Substitutions in a nanobody against a bacterial GIY-YIG protein

The target is a bacterial GIY-YIG domain-containing protein, and the binder is a nanobody (VHH).

Target sequence: MPRQNQYNFYVYITTNIRHTVFYTGVCNSLSRRIWEHKNKKIPGFTSKYNTDKLVYYEHFDNISYAIEREKKLKKLSHRNKVLLINKFNSDWKDLFDNKHSY

Starting nanobody: QVQLVETGGGLVQTGGSLRLSCKASGRLNNINYMGWFRQAPGKERDFVAKIAVGTGIPTYADSVKGRFTISRDNASNMVYLLMNNLKPEDTAVYYCAAIKYVPSSSGEFVPYYYWGQGTQVTVSS

Backbone model:
């Protein structure tokens, strides 16, 4: 297999249990970052509002594209984030917890 | 749950052009990339091009950069590979791919591939 994905960057959206508050972030390890959110290892917005449910993500092999995408997703209205998530994850499952249910 | 059907392969002369098409159907939510790979006889399947579904940003293998163009039509779930200035070394079975990232048993997110059945491209001297 050709070497396509030597670098791994993720833009992601997390939410609270009621799906009313969204957080958008970028990272180089999605599993570690979500674990950190769920265990409140990151002070700030996500620990304050309990937005630790992973509902959306995109992979990039280039950090500049990931940063640009993160900026665009942060600017989306609440309604447009809901539409994006509905298309990606129509059941609104915690994508961290369902690692073998694809 | 994802089906990919390629068309557009065939025999073409060196310097010629072909356009491959791929129709995607089934459960297409959470697909991160659509792309093309190729496999010559006795060789491993090699990356050709991919396009990020969310942004439309293409990535190309160095060997095809400037000659091939990948594009995607969101409405029809079609992915295309326009291949210009074809060379004999481009001869291969071309596979459409859909790529999503899923959690693994180690906890890390890893690529999972869906493959089409392939279409033959033969570039004659």
């Amino acid at each position: 297999m050709p070497r396509q994905n030597q670098y791994n960057f993720y833009v992601y959206i997390t939410t609270n249990i009621r799906h009313t508050v969204f957080y958008t972030g970028v990272c180089n390890s999605l599993s570690r970052r979500i674990w950190e959110h769920k265990n409140k290892k990151i002070p700030g917005f996500t620990s304050k509002y309990n937005t630790d449910k992973l509902v959306y993500y995109e992979h990039f092999d280039n950090i500049s594209y990931a940063i640009e995408r993160e900026k665009k997703l942060k600017k989306l209205s609440h309604r447009n984030k809901v539409l994006l998530i509905n298309k990606f994850n129509s059941d609104w499952k915690d994508l961290f917890d369902n690692k073998h249910s694809y | 749950q994802v089906q990919l059907v390629e068309t557009g392969g065939g025999l073409v002369q060196t310097g010629g052009s072909l356009r491959l098409s791929c129709k995607a159907s089934g459960r297409l939510n959470n697909i991160n990339y659509m792309g093309w790979f190729r496999q010559a006889p006795g060789k491993e399947r090699d990356f050709v091009a991919k396009i990020a579904v969310g942004t439309g940003i293409p990535t190309y293998a160095d060997s095809v950069k400037g000659r091939f163009t990948i594009s995607r039509d969101n409405a029809s779930n079609m992915v295309y590979l326009l291949m210009n200035n074809l060379k004999p070394e481009d001869t291969a079975v071309y596979y459409c791919a859909a790529i999503k990232y899923v959690p693994s048993s180690s906890g890390e997110f890893v690529p999972y591939y869906y493959w089409g059945q392939g279409t033959q491209v033969t570039v004659s001297s």

The target site spans strand residues such as Tyr10 and Tyr56 to Phe60, helix residues including Leu30, Ser31, Tyr65, Arg69 and Phe88, and nearby loops. All structures and binding effects described here are computed rather than measured.

Numbering is sequential along each chain and follows no antibody scheme. Residues belong to the binder unless marked as the target's. Each variant is built from, and compared with, the best design so far.

1. Problem: In CDR1, Asn29 hydrogen-bonds to the backbone of target Phe88, while Ile31 and CDR3's Tyr113 make no steady contact. What does N29Y/I31L/Y113L do? Solution: Computed binding goes up, and all three substitutions are carried forward. Tyr29 and Leu31 only graze target Phe88, Leu113 makes no steady contact, and Glu108 loses a hydrogen bond to target Ser31. These contacts do not readily explain the gain.

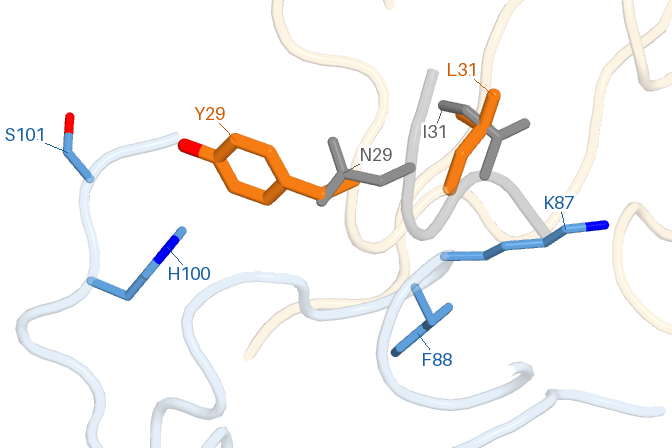
N29Y/I31L near target Lys87 and Phe88, with old side chains gray, new ones orange and target residues blue. Only one of the repeated predictions is pictured each time, with dashes for its possible hydrogen bonds; the text follows the consensus of the predictions, so the two can differ.

2. Problem: Tyr29 grazes target Phe88, and Asn30 packs against it and bonds backbone to backbone. Tyr101 in CDR3 rests on target Tyr10 and His59, with a backbone hydrogen bond to target Tyr57. How does Y29S/N30I/Y101P fare? Solution: It is a far poorer predicted binder, with no reliable placement on the target. Proline lacks both an aromatic ring and a backbone NH, making Y101P a plausible cause, though not an isolated one.

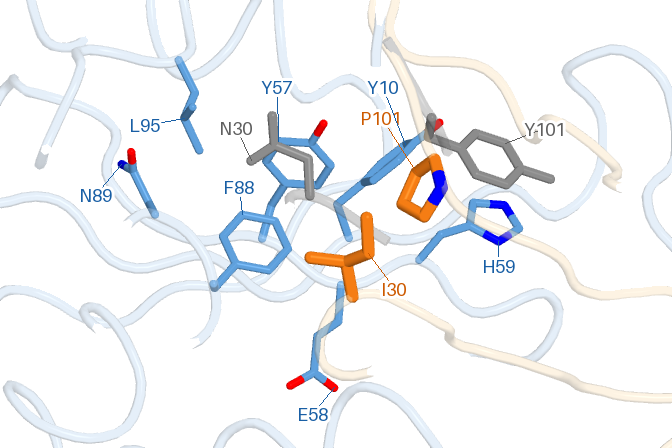
Y101P/N30I with target Tyr10, Tyr57, His59 and Phe88.

3. Problem: In CDR3, Ile99 has no steady contact, Glu108 brushes target Ser29 and Ser31, and Phe109 nestles against target Tyr10, Leu30, Ser31 and Tyr57. What follows from I99N/E108W/F109L? Solution: Computed binding goes down sharply, and no dependable complex emerges. Leucine may cover this largely hydrophobic patch less well than a flat ring, although the other substitutions could contribute.

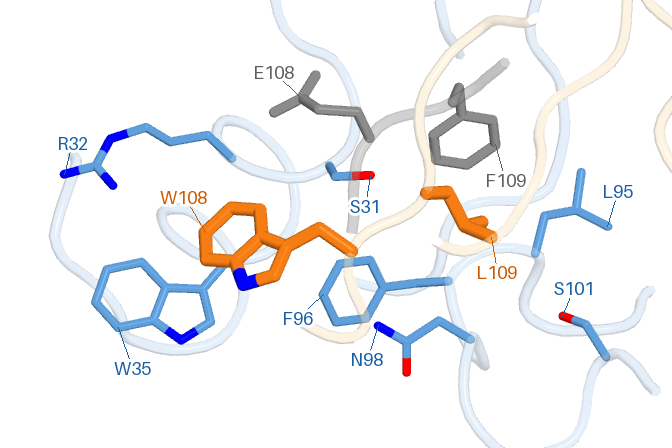
F109L/E108W with target Ser31, Arg32, Trp35 and Leu95.

4. Problem: Asn30 sits against target Phe88. Tyr33, also in CDR1, packs against target His59 and hydrogen-bonds to its side chain and backbone. What is the effect of N30S/Y33F? Solution: The variant is a much poorer predicted binder whose position is uncertain. Phenylalanine keeps the ring but lacks the hydrogen-bonding hydroxyl, and serine offers less packing surface. Either loss could be responsible.

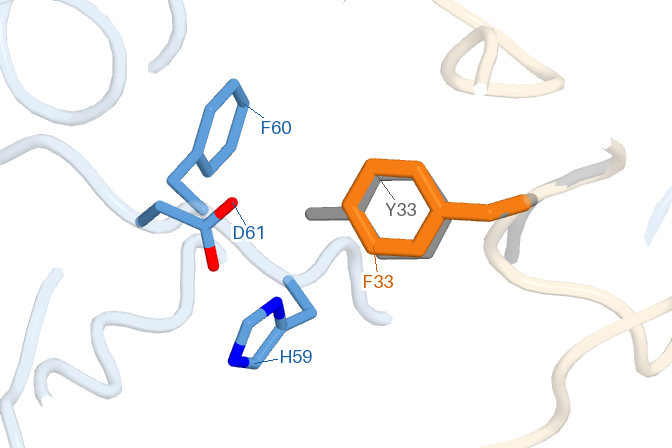
Y33F overlaid on the earlier design's pose, beside target His59, Phe60 and Asp61.

5. Problem: Tyr101 lies against target Tyr10 and His59, while Leu113 has no steady partner. Does Y101F/L113Y change anything? Solution: Computed binding stays about level, and variant 1 remains the best design so far. Phe101 keeps the packing and the backbone bond to target Tyr57, Tyr113 grazes target Gln4, and Tyr112 now meets target Tyr102. The hydroxyl at 101 appears dispensable.

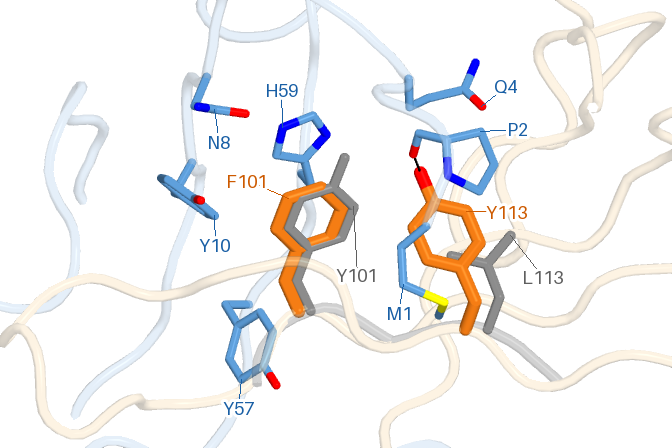
Y101F/L113Y with target Gln4, Tyr10, Tyr57 and His59.

6. Problem: Asn30 engages target Phe88, and nearby Asn32 lightly touches target Tyr57, Glu58, His59 and Phe88. How does N30R/N32G compare? Solution: Computed binding drops steeply, leaving no trustworthy pose. Arginine may be too long for the space asparagine occupies, and glycine may loosen CDR1.

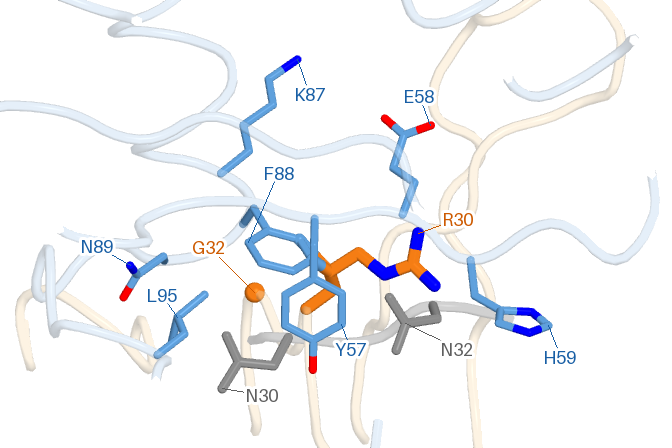
N30R/N32G with target Tyr57, Glu58, His59 and Phe88.

7. Problem: Tyr33 holds target His59 through packing and hydrogen bonds, and Leu113 makes no lasting contact. What happens with Y33N/L113Y? Solution: This is a far poorer predicted binder that cannot be placed with confidence. Since L113Y is tolerated in variant 5, suspicion falls on Asn33, which is polar but lacks tyrosine's reach and ring.

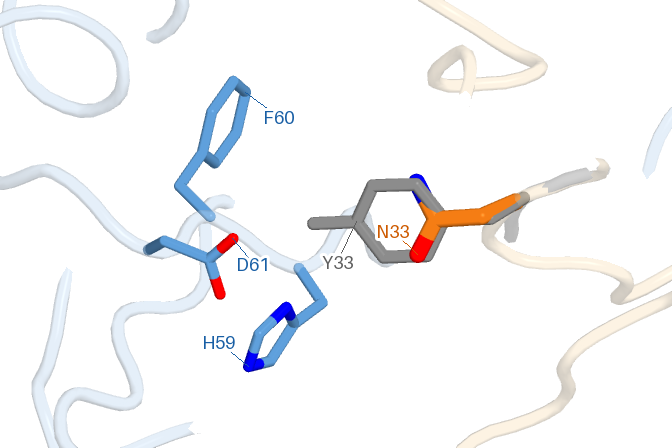
Y33N overlaid on the earlier design's pose, beside target His59, Phe60 and Asp61.

8. Problem: In CDR2, the Gly54 backbone hydrogen-bonds to target Arg69, and Thr55 leans on target Phe60 and Arg69. What does G54P/T55A do? Solution: It gives a better predicted binder, and both substitutions are carried forward. Pro54 packs against target Glu58, Ala55 retains target Phe60, and Ile57 now reaches that ring too. Proline may stiffen the loop while the smaller alanine lets it settle, outweighing the lost contacts with target Arg69.

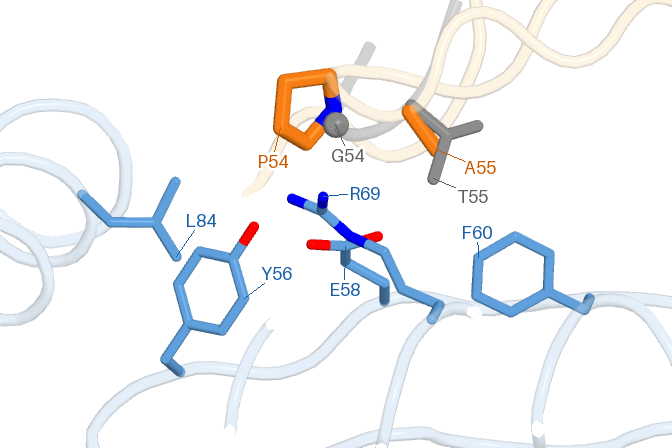
G54P/T55A with target Glu58, Phe60 and Arg69.

9. Problem: Phe109 covers the patch around target Tyr10 and Leu30. Further along CDR3, Pro111 has no steady contact and Tyr114 skims target Tyr102. How does F109L/P111D/Y114S fare? Solution: Computed binding goes down greatly. The binder shifts, and none of the new residues holds a contact. Asn30 loses its packing against target Phe88, as does Tyr101 against target Tyr10. New packing by Tyr29 and Pro103 does not compensate. Phe109 may anchor the loop, though removing Pro111 could also reshape it.

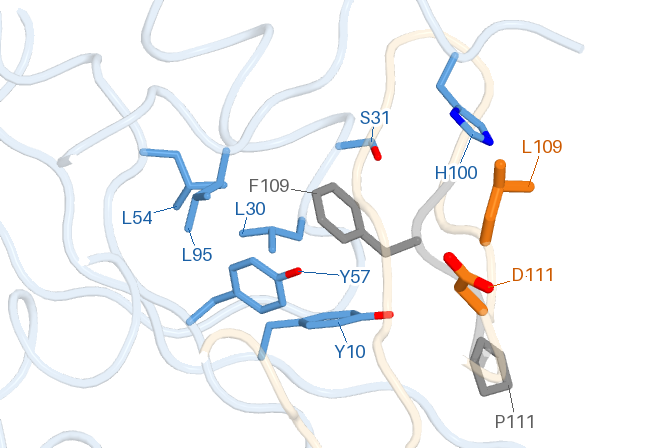
F109L/P111D with target Tyr10, Leu30, Ser31 and Tyr57.

10. Problem: Ile99 lacks a steady partner, whereas Tyr101 presses on target Tyr10 and His59. What comes of I99V/Y101L? Solution: The result is a much poorer predicted binder. In a shifted pose, Val99 meets target Met1, and Leu101 keeps its backbone bond but packs against target Pro2 and His59. Phe109 leaves target Tyr10 and Leu30, and Asn32 loses the hydrogen bond it makes to the backbone of target Tyr57 in the best design so far. A ring at 101 probably helps align CDR3.

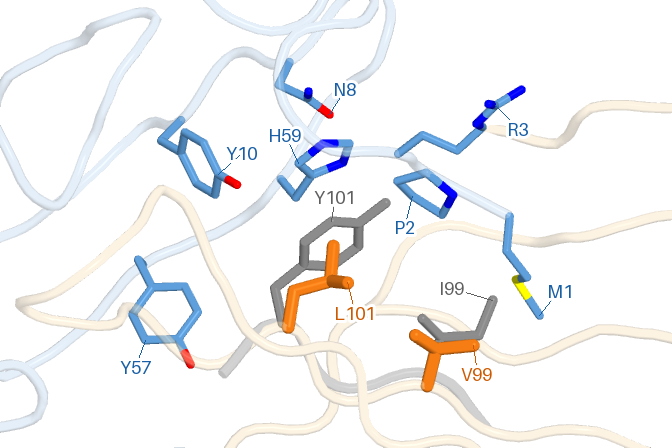
Y101L/I99V with target Met1, Pro2, Tyr10 and His59.

11. Problem: Tyr33 bonds to target His59, and Ala55 rests on target Phe60. What is the effect of Y33P/A55S? Solution: Computed binding falls a long way, with no convincing arrangement of the complex. Proline cannot reproduce tyrosine's hydrogen bonds and may distort the backbone, while serine brings a polar group to a nonpolar contact.

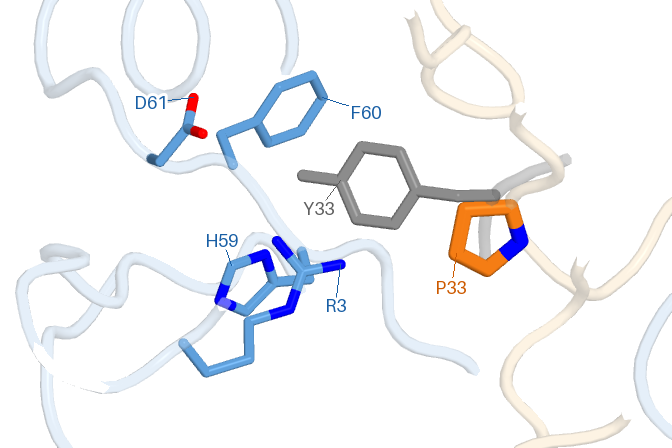
Y33P overlaid on the earlier design's pose, beside target Arg3, His59 and Phe60.

12. Problem: Pro54 contacts target Glu58, Tyr101 contacts target Tyr10 and His59, and Glu108 brushes target Ser31. How does P54R/Y101F/E108I compare? Solution: It is a far poorer predicted binder. Each new residue keeps its predecessor's contacts, but Asn32 loses its bond to target Tyr57. Arg54 forms no salt bridge with target Glu58. Lost proline rigidity may matter, but the contacts explain little of so large a drop.

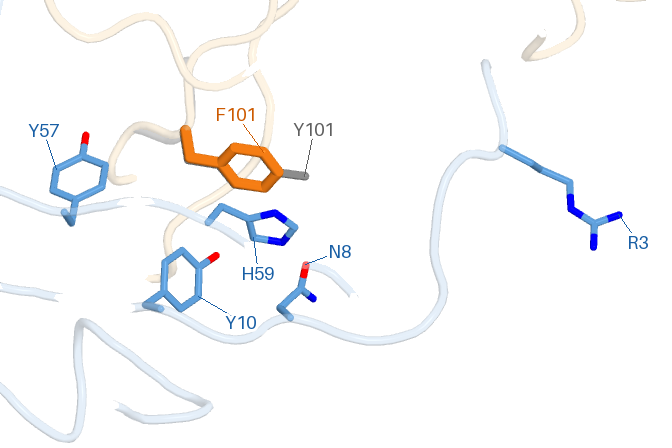
Y101F with target Tyr10, Tyr57 and His59.

13. Problem: Tyr29 skims target Lys87, Phe88 and Ser101, Leu31 grazes target Phe88, and Pro54 lies against target Glu58. What does Y29S/L31I/P54V do? Solution: Computed binding goes down sharply. Val54 still meets target Glu58 and Pro103 gains target Asn98, but Ser29 makes only faint contacts and Ile31 no steady ones. Asn32 again loses its bond, suggesting that these substitutions disturb how the loops sit.

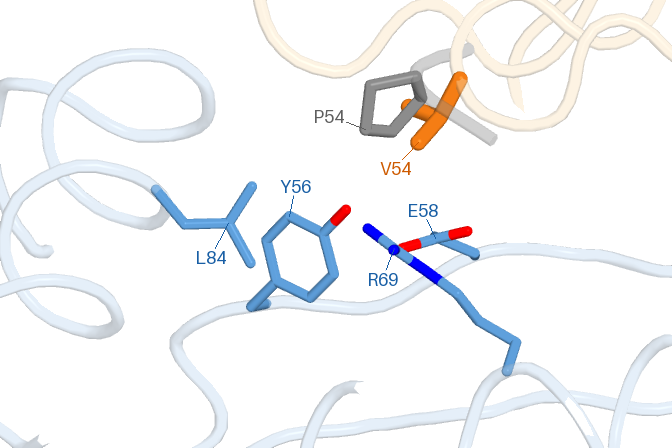
P54V with target Tyr56, Glu58, Arg69 and Leu84.

14. Problem: Tyr29 makes light contacts around target Phe88, and Phe109 packs against target Tyr10, Leu30, Ser31 and Tyr57. What follows from Y29H/F109I? Solution: The variant is a poorer predicted binder. His29 packs against target Phe88 and hydrogen-bonds to target Ser90, but Ile109 retains only target Tyr10 and Leu30. Pro103 and Ser104 pick up contacts on that patch, while Tyr101 loses target Tyr10 and Asn32 loses its bond. Isoleucine seems only a partial replacement for the ring.

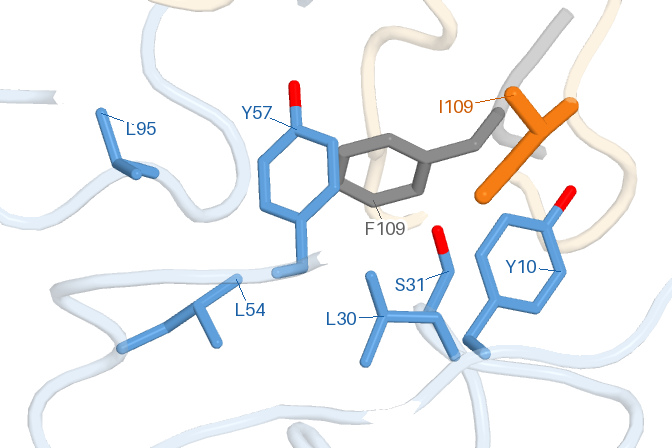
F109I with target Tyr10, Leu30, Ser31 and Tyr57.

15. Problem: Asn32 bonds to the backbone of target Tyr57, Ile57 in CDR2 touches target Phe60 and Tyr65, and Tyr101 touches target Tyr10 and His59. How does N32Q/I57T/Y101F fare? Solution: Computed binding goes down by a wide margin. Gln32 gains contacts along target Tyr57 to His59, Ala55 reaches target Arg69, and Phe101 keeps the old contacts, but Thr57 loses target Phe60. Weaker hydrophobic packing at 57, or strain from the longer glutamine, may outweigh the gains.

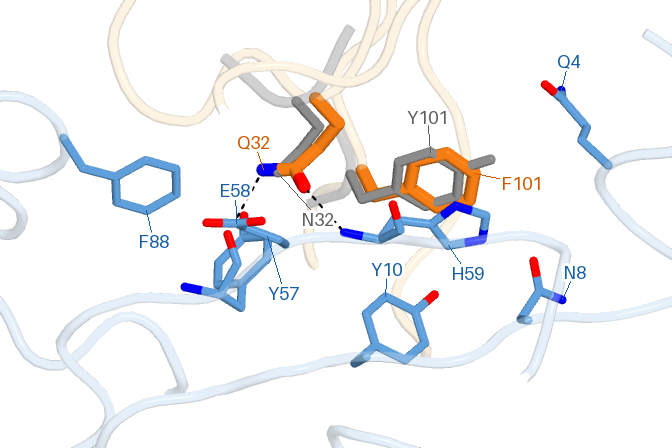
Y101F/N32Q with target Tyr10, Tyr57, Glu58 and His59.

16. Problem: In CDR3, Pro103 grazes target Leu95, Phe96 and Asn98, Gly107 brushes target Ser31, and Phe109 occupies the patch around target Leu30. What happens with P103H/G107S/F109Y? Solution: It is a much poorer predicted binder, and its placement is unreliable. The patch may not accommodate an added hydroxyl, or replacing proline and glycine may alter the loop's shape.

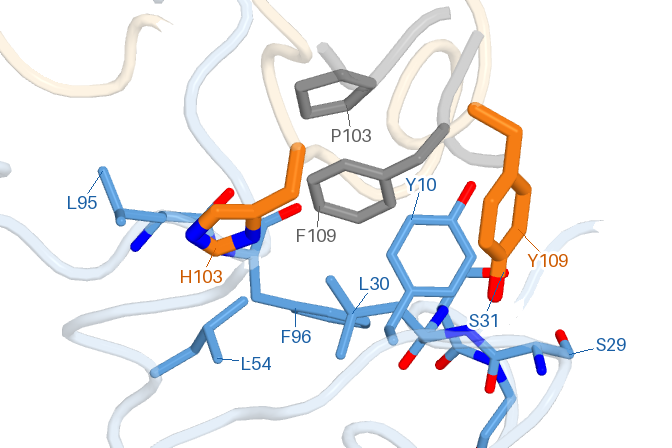
F109Y/P103H overlaid on the earlier design's pose, with target Tyr10, Leu30, Leu95 and Phe96.

The best design overall is variant 8, carrying N29Y/I31L/G54P/T55A/Y113L. It is a better predicted binder than the start, with a confidently modelled interface.

Final nanobody: QVQLVETGGGLVQTGGSLRLSCKASGRLYNLNYMGWFRQAPGKERDFVAKIAVPAGIPTYADSVKGRFTISRDNASNMVYLLMNNLKPEDTAVYYCAAIKYVPSSSGEFVPYLYWGQGTQVTVSS

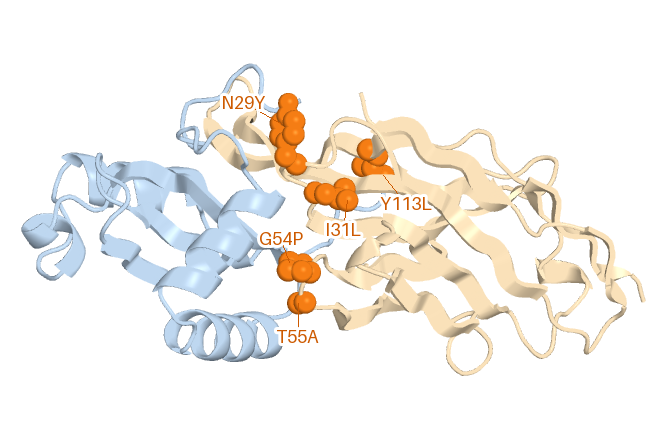
The final complex, with the target pale blue, the binder pale orange and side chains that differ from the start as orange spheres.

The predictions favor a binder that gathers all three CDRs around the target strand from Tyr57 to Phe60. Because every variant combines substitutions, preferences at single positions are inferences.

In CDR1, they favor tyrosine at 33, offering both ring and hydroxyl to target His59, and compact, polar asparagines at 30 and 32, for target Phe88 and the backbone of target Tyr57. In CDR2, they favor rigid Pro54 with small Ala55, and hydrophobic Ile57 against target Phe60 and Tyr65. Lys50, never varied, forms a salt bridge with target Asp61 but lies near the like-charged target Arg3. In CDR3, they favor tyrosine or phenylalanine at 101, against target Tyr10 and His59, and phenylalanine at 109, against target Tyr10, Leu30, Ser31 and Tyr57.

Predicted binding is poorer in every variant that replaces Asn30, Asn32, Tyr33, Pro54 or Phe109, or removes the aromatic ring at 101. Those changes are best avoided, even when they add contacts elsewhere.